# Nanobody recognition of a mixed acidic and nonpolar surface

A site that sets carboxylates beside nonpolar side chains poses a chemical problem: a binder must exclude water from the nonpolar surface without leaving the neighboring charges buried and unpaired. An exonuclease domain-containing protein from Decapoda presented such a site to a 125-residue nanobody. All structures and outcomes described here were computed, and none was tested in the laboratory.

Target sequence: MAKRIPQQFEYFLVLDFEATCDDGKKIHPQEIIEFPVLKVNAKTYEVDSQFHHFVKPKHNPKLTDFCMKLTTITQEEVDAGKPFPVVFEEFDKWIQEDVGLNSKFLFVTCGDWDLKTMLPSQCDLENYQVPVYCKTWLNIKKMTVATLPTF

Starting nanobody: QVQLVESGGGLVQAGGSLRLSCAASGSLLYNMNFGWYRQAPGKQRELVAAISPFGHTNYADSVKGRFTISRGNAKNTVYLQMNSLSVEDTAVYYCAAFLGTHLRGVGNPGTWEYWGQGTQVTVSS

Backbone model:
């Protein structure tokens, strides 16, 4: 039986959140502090553009020393960042206007945490729904496509 | 399958400058961290500098302010600009890479999945 050939993508969107964290214990709630996305041309493998913002955490606004050392993100950078709702609205606009919502793109992450756990948790804090286009990604560590359930 | 080829090594007088290049080929380069390690005779291999796909950098304390790591636009060439060189910088310099987008564990040689063959840098007094 022949395998289905996957559809060709125009772009890979390489996404890699950083979030509040501490050494050996969980922060409640965990919050995104950096929102970086590279738009990679799927034919040339060149970076065509990027979306990159620091995010100001609301619930735990002071970063731990561990977090700053691990991520190399400073308190000054997050203090100067925009709140997550503002950054996420700008991200959605970037998807629509730079990437093209009708273009064929695939999010690419190192592991599942970014889109399986972190983004849904952050959206819950903000009373947002996770956009449909954020519900499928390639986990490049496993080389598997993952999908969030729709209900 | 990533192959790394270094160039730009050589002999240089103390106080001088060199620029090393690492040409990468293979798959998933846009999703790789790159770095430079060095090994002087009789010493352990040590991290010099690392760079992520998003442009985050990490430098060894001994080279901060003197060395700069950078990537080309297509993410397939990595550079190390070395200024104010001293005899203590004499070593074989290795380009290295691993899959990921965060510079975690970069000081551990075991983190790095791909290595170049090395290029000799010799600083004379």

Residues were numbered sequentially along each chain, rather than by an antibody convention. Each mutant was made from, and compared with, the current lead, initially the starting nanobody.

## 1. T101A

Thr101, in the binder's CDR3, lay against target Asp16 and hydrogen-bonded to it. Its mutation to alanine ranked far lower. No reliable binding geometry emerged, but the small methyl group may have left too little side chain to engage this part of the target.

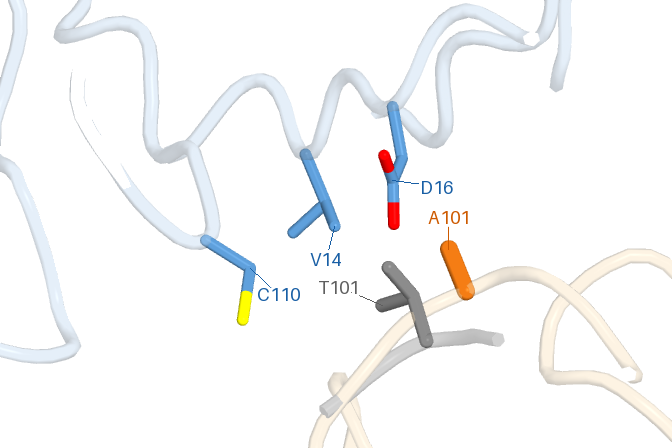
T101A beside target Val14, Asp16 and Cys110, with the old side chain in gray, the new one in orange and target residues in blue. Dashes in these pictures mark polar contacts in a single prediction; the text counts only contacts that most of the models share.

## 2. Y30L, T101P and R104K

This mutant altered binder Tyr30, which touched target Val14, Val40 and Tyr45; Thr101, which bonded to target Asp16; and Arg104, which formed a salt bridge with target Glu18 and rested on Leu70. The calculation strongly disfavored the combination. The complex could not be modelled with confidence, and the penalty could not be apportioned among the mutations.

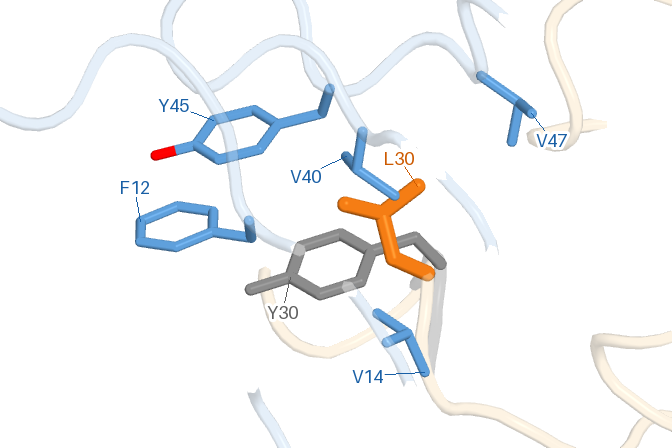
Y30L, with the mutant laid onto the earlier design's pose, near target Val14, Val40 and Tyr45.

## 3. R104I

Isoleucine replaced Arg104, the CDR3 partner of target Glu18 and Leu70. The change was computed to be highly unfavorable. Its contacts remained uncertain, although a hydrocarbon side chain cannot form a salt bridge, which suggested that the charge pair mattered.

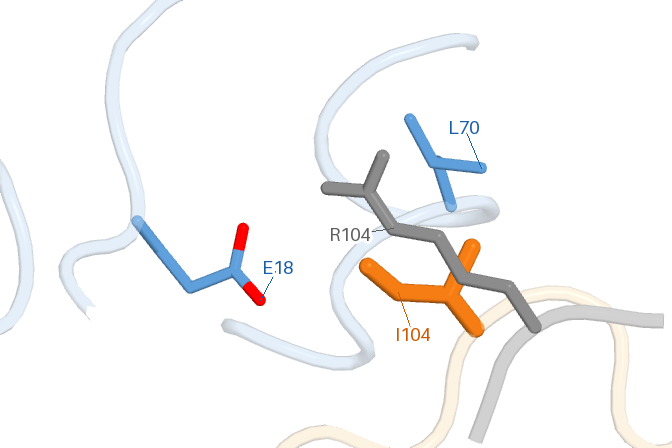
R104I beside target Glu18 and Leu70.

## 4. Y30R

In CDR1, Tyr30 was mutated to arginine, removing the ring that lay against target Val14, Val40 and Tyr45. This mutant ranked far below the current lead and had no dependable placement. A charged group was plausibly a poor match for those largely nonpolar neighbors.

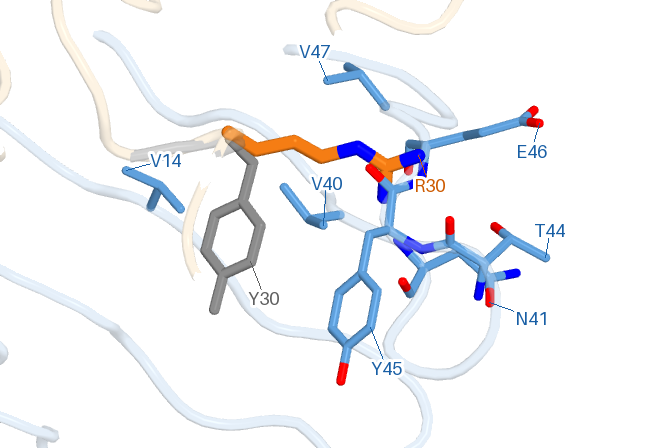
Y30R, superimposed on the earlier design's pose, near target Val14, Val40, Tyr45 and Val47.

## 5. R104T

Binder Arg104, which reached target Glu18 and Leu70, was exchanged for threonine. The mutation was strongly disfavored by the calculation. Although the interface was poorly defined, a short, neutral hydroxyl side chain apparently could not substitute for arginine's length and charge.

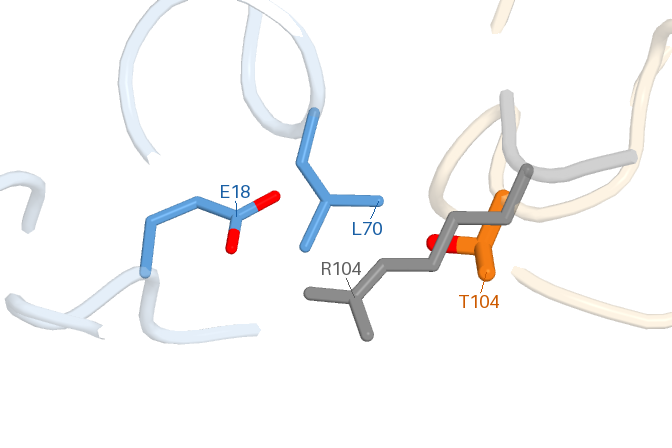
R104T, laid onto the earlier design's pose, with target Glu18 and Leu70.

## 6. P53L

Pro53 in CDR2 only grazed target Leu38. With leucine in its place, the nanobody ranked much lower and yielded no trustworthy complex. So slight a contact did not explain the result; proline's restricted backbone may have helped to shape the loop.

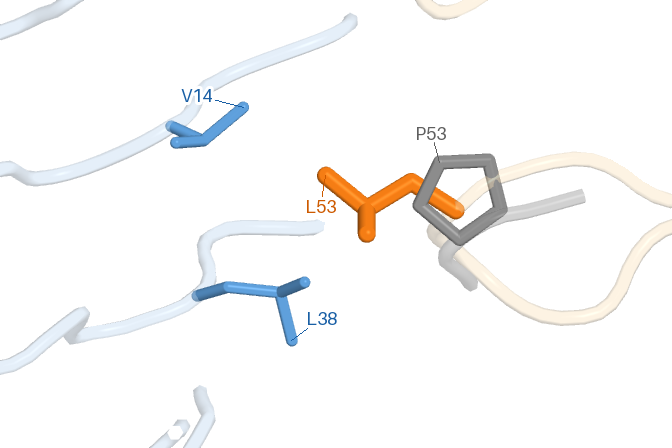
P53L near target Val14 and Leu38.

## 7. Y30L

Leucine was introduced alone at binder Tyr30, the neighbor of target Val14, Val40 and Tyr45. The mutant ranked lower, and the starting nanobody remained the current lead. The new contacts were uncertain, but retaining nonpolar character may have made the penalty milder than that of arginine.

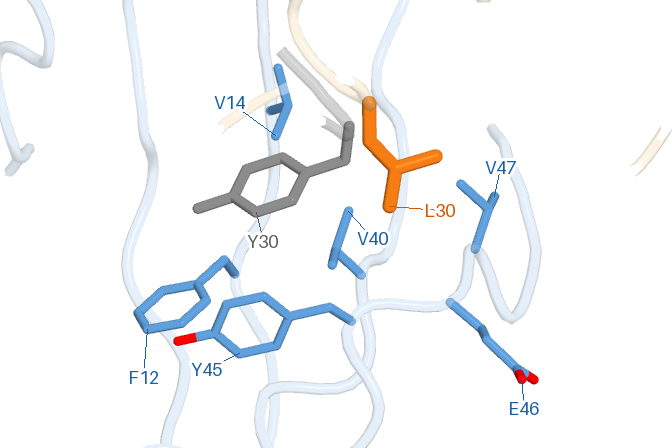
Y30L among target Val14, Val40, Tyr45 and Val47.

## 8. L28H, Y30K and L99I

Binder Leu28 and Leu99 both touched target Ile140, while Tyr30 met target Val14, Val40 and Tyr45. Their joint mutation to histidine, isoleucine and lysine, respectively, was computed to be very unfavorable. No convincing arrangement was obtained. The positive charge at position 30 recalled Y30R, but its effect was not isolated.

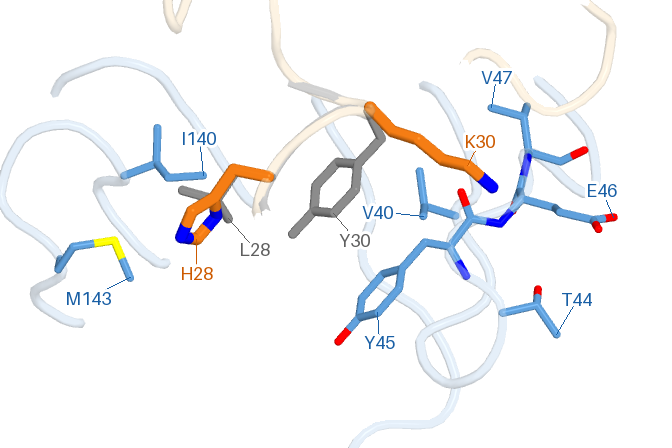
Y30K and L28H, overlaid on the earlier design's pose, near target Val40, Tyr45, Val47 and Ile140.

## 9. N31I

Asn31 in CDR1, which rested against target Ile140, became isoleucine. The mutant ranked higher and became the current lead. Ile31 kept that contact and added target Val14 and Cys110, probably because a branched hydrocarbon suited this nonpolar patch better than an amide, which is costly to strip of water.

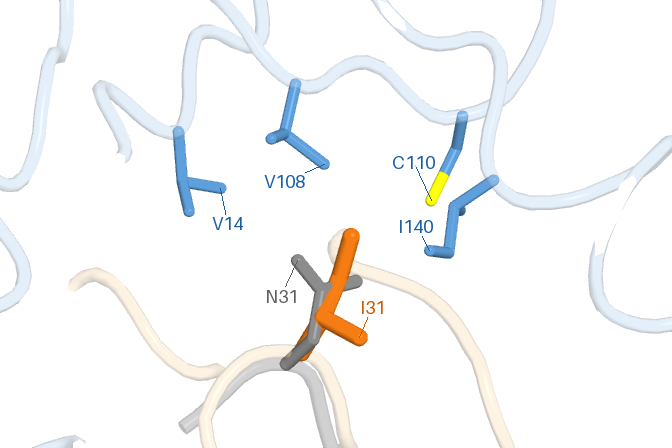
N31I with target Val14, Val108, Cys110 and Ile140.

## 10. H102T

His102 in CDR3 contacted and hydrogen-bonded to target Asp16 and Glu18. Threonine was favored by the calculation and was carried forward with N31I.

Thr102 touched target Asp16, Glu18 and Glu34, keeping a hydrogen bond to Glu18, and the nanobody shifted on the surface. Binder Phe54 reached target Gln50, while binder His56 met target Phe54 and hydrogen-bonded to Glu77. Packing was lost between binder Tyr30, Ile31 and Thr101 and target Val14, Ile140 and Asp16, respectively. The smaller residue may have allowed a better overall fit, particularly for CDR2.

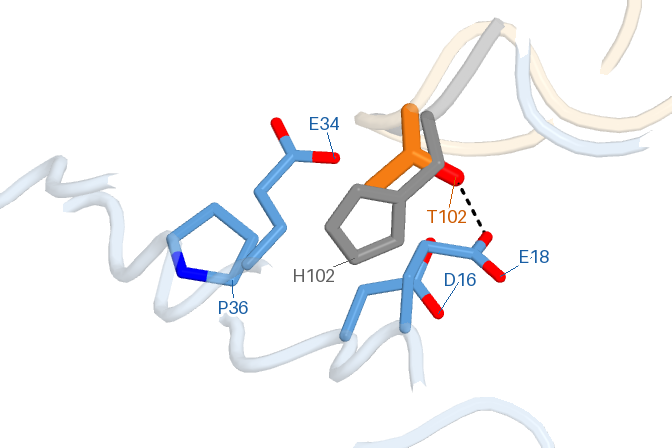
H102T, with the old binder laid onto the new pose, beside target Asp16, Glu18, Glu34 and Pro36.

## 11. F54W

The binder's Phe54 lay across target Pro36, Val37, Leu38, Gln50 and His52. Tryptophan at this position ranked lower. Of those partners it retained only His52, and binder His56 lost its contact with target Phe54, although binder Thr102 gained a backbone hydrogen bond to target Asp16. The indole was probably too large for the space occupied by the phenyl ring.

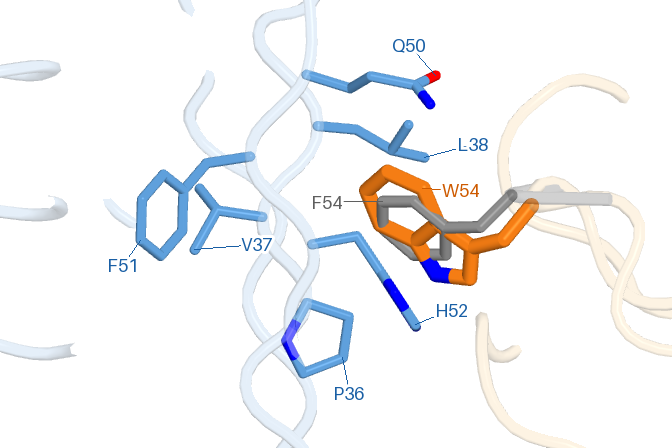
Binder mutation F54W near target Pro36, Val37, Leu38, Gln50 and His52.

## 12. T101I

In the current lead, binder Thr101 hydrogen-bonded to target Asp16 through both backbone and side chain. Mutation to isoleucine was computed to be highly favorable and was retained. Ile101 packed against target Val14, Leu15, Asp16, Pro36 and Leu38, and binder Tyr30 gained contact with target Val47. Together with T101A, this suggested that filling the largely nonpolar space mattered more than supplying a hydroxyl group.

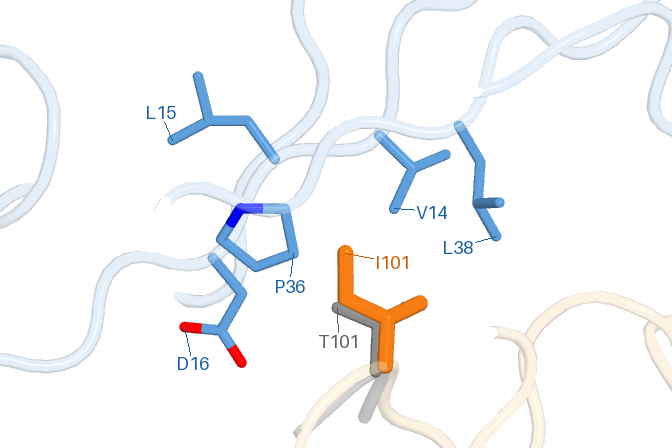
T101I among target Val14, Leu15, Asp16, Pro36 and Leu38.

## 13. R104G

Binder Arg104, still paired with target Glu18 and lying against Leu70, was changed to glycine. The mutant ranked far lower. Gly104 made only marginal contact with target Glu18, Leu70 and Thr71, and new contacts from binder Thr102 to target Asp16 and Pro36 did not compensate. As with isoleucine and threonine, the loss of a long, positive side chain was the likely cause.

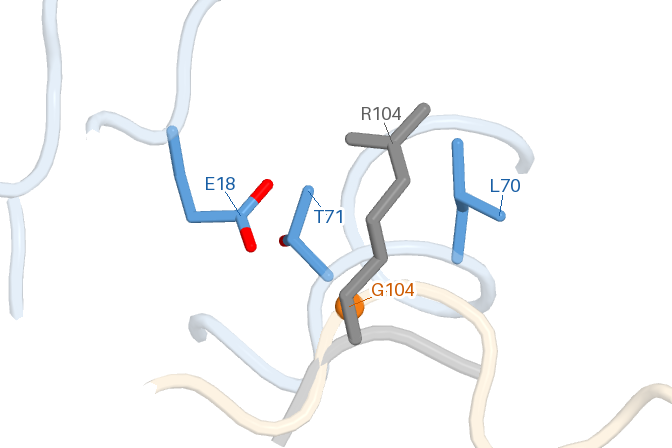
R104G beside target Glu18, Leu70 and Thr71.

## 14. T102A

Alanine replaced binder Thr102, which touched target Asp16 and Glu18 and hydrogen-bonded to the latter. The calculation disfavored this mutation. Ala102 still touched both residues and made a backbone hydrogen bond to Asp16, but the bond to Glu18 was gone. That loss seemingly outweighed additional contacts from binder His56, Leu99 and Ile101 to target Thr72, Cys110 and Asp16, respectively.

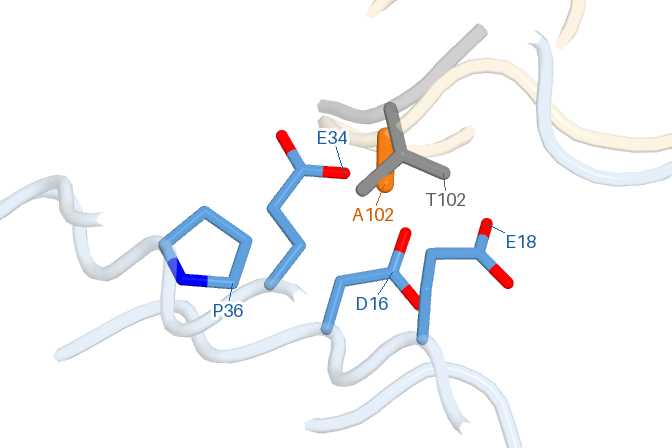
T102A with target Asp16, Glu18, Glu34 and Pro36.

## 15. Y30V, S52D and H56R

Before these mutations, binder Tyr30 touched target Val47, binder Ser52 had no persistent partner, and binder His56 contacted target Phe54 and hydrogen-bonded to Glu77. The combination ranked higher and became the current lead.

Val30 kept the Val47 contact. Arg56 remained against target Phe54, formed a salt bridge with Glu77 and hydrogen-bonded to the backbone and side chain of Thr72. Binder Asp52, however, approached the like charge of target Glu34. The arginine's interactions may have outweighed that repulsion, but no mutation was tested alone, so none could be credited.

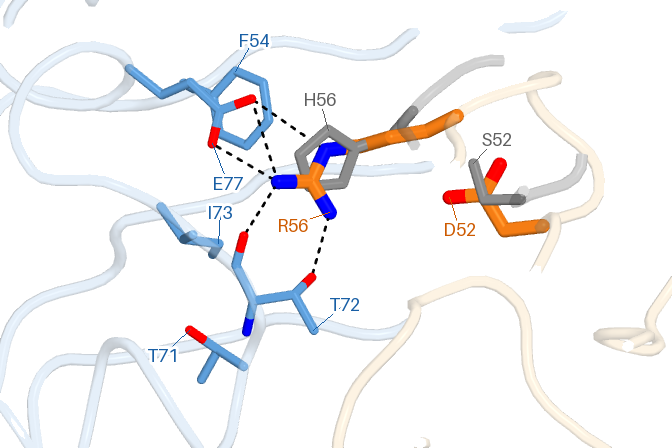
H56R and S52D with target Phe54, Thr71, Thr72, Ile73 and Glu77.

## The preferred interface

Mutant 15 was the best design overall and ranked far above the start, with a confidently predicted interface. It carried Y30V, N31I, S52D, H56R, T101I and H102T.

Final sequence: QVQLVESGGGLVQAGGSLRLSCAASGSLLVIMNFGWYRQAPGKQRELVAAIDPFGRTNYADSVKGRFTISRGNAKNTVYLQMNSLSVEDTAVYYCAAFLGITLRGVGNPGTWEYWGQGTQVTVSS

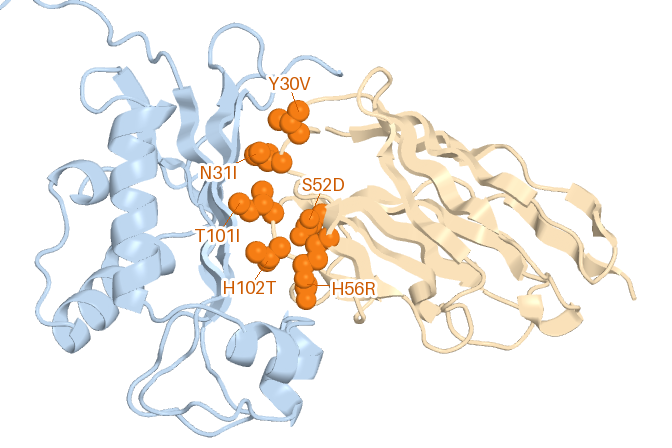
The whole final complex, with the target in pale blue, the binder in pale orange and side chains that differ from the start as orange spheres.

The predictions favored a nonpolar center on the binder: isoleucine at 101 against target Val14, Leu15, Pro36 and Leu38, isoleucine at 31 beside target Val14, and phenylalanine at 54, preceded by proline. Around it, they favored polar partners for the target's carboxylates, with threonine at binder position 102 and arginine at 104 both engaging Glu18. Arginine at 56, facing target Glu77, was supported only as part of a combination, as were valine at 30 and aspartate at 52.

The calculation disfavored alanine at binder positions 101 and 102, a larger ring at 54, leucine at 53 and shorter, uncharged residues at 104. In the starting nanobody, it also disfavored leucine at 30 and, more strongly, a positive charge there.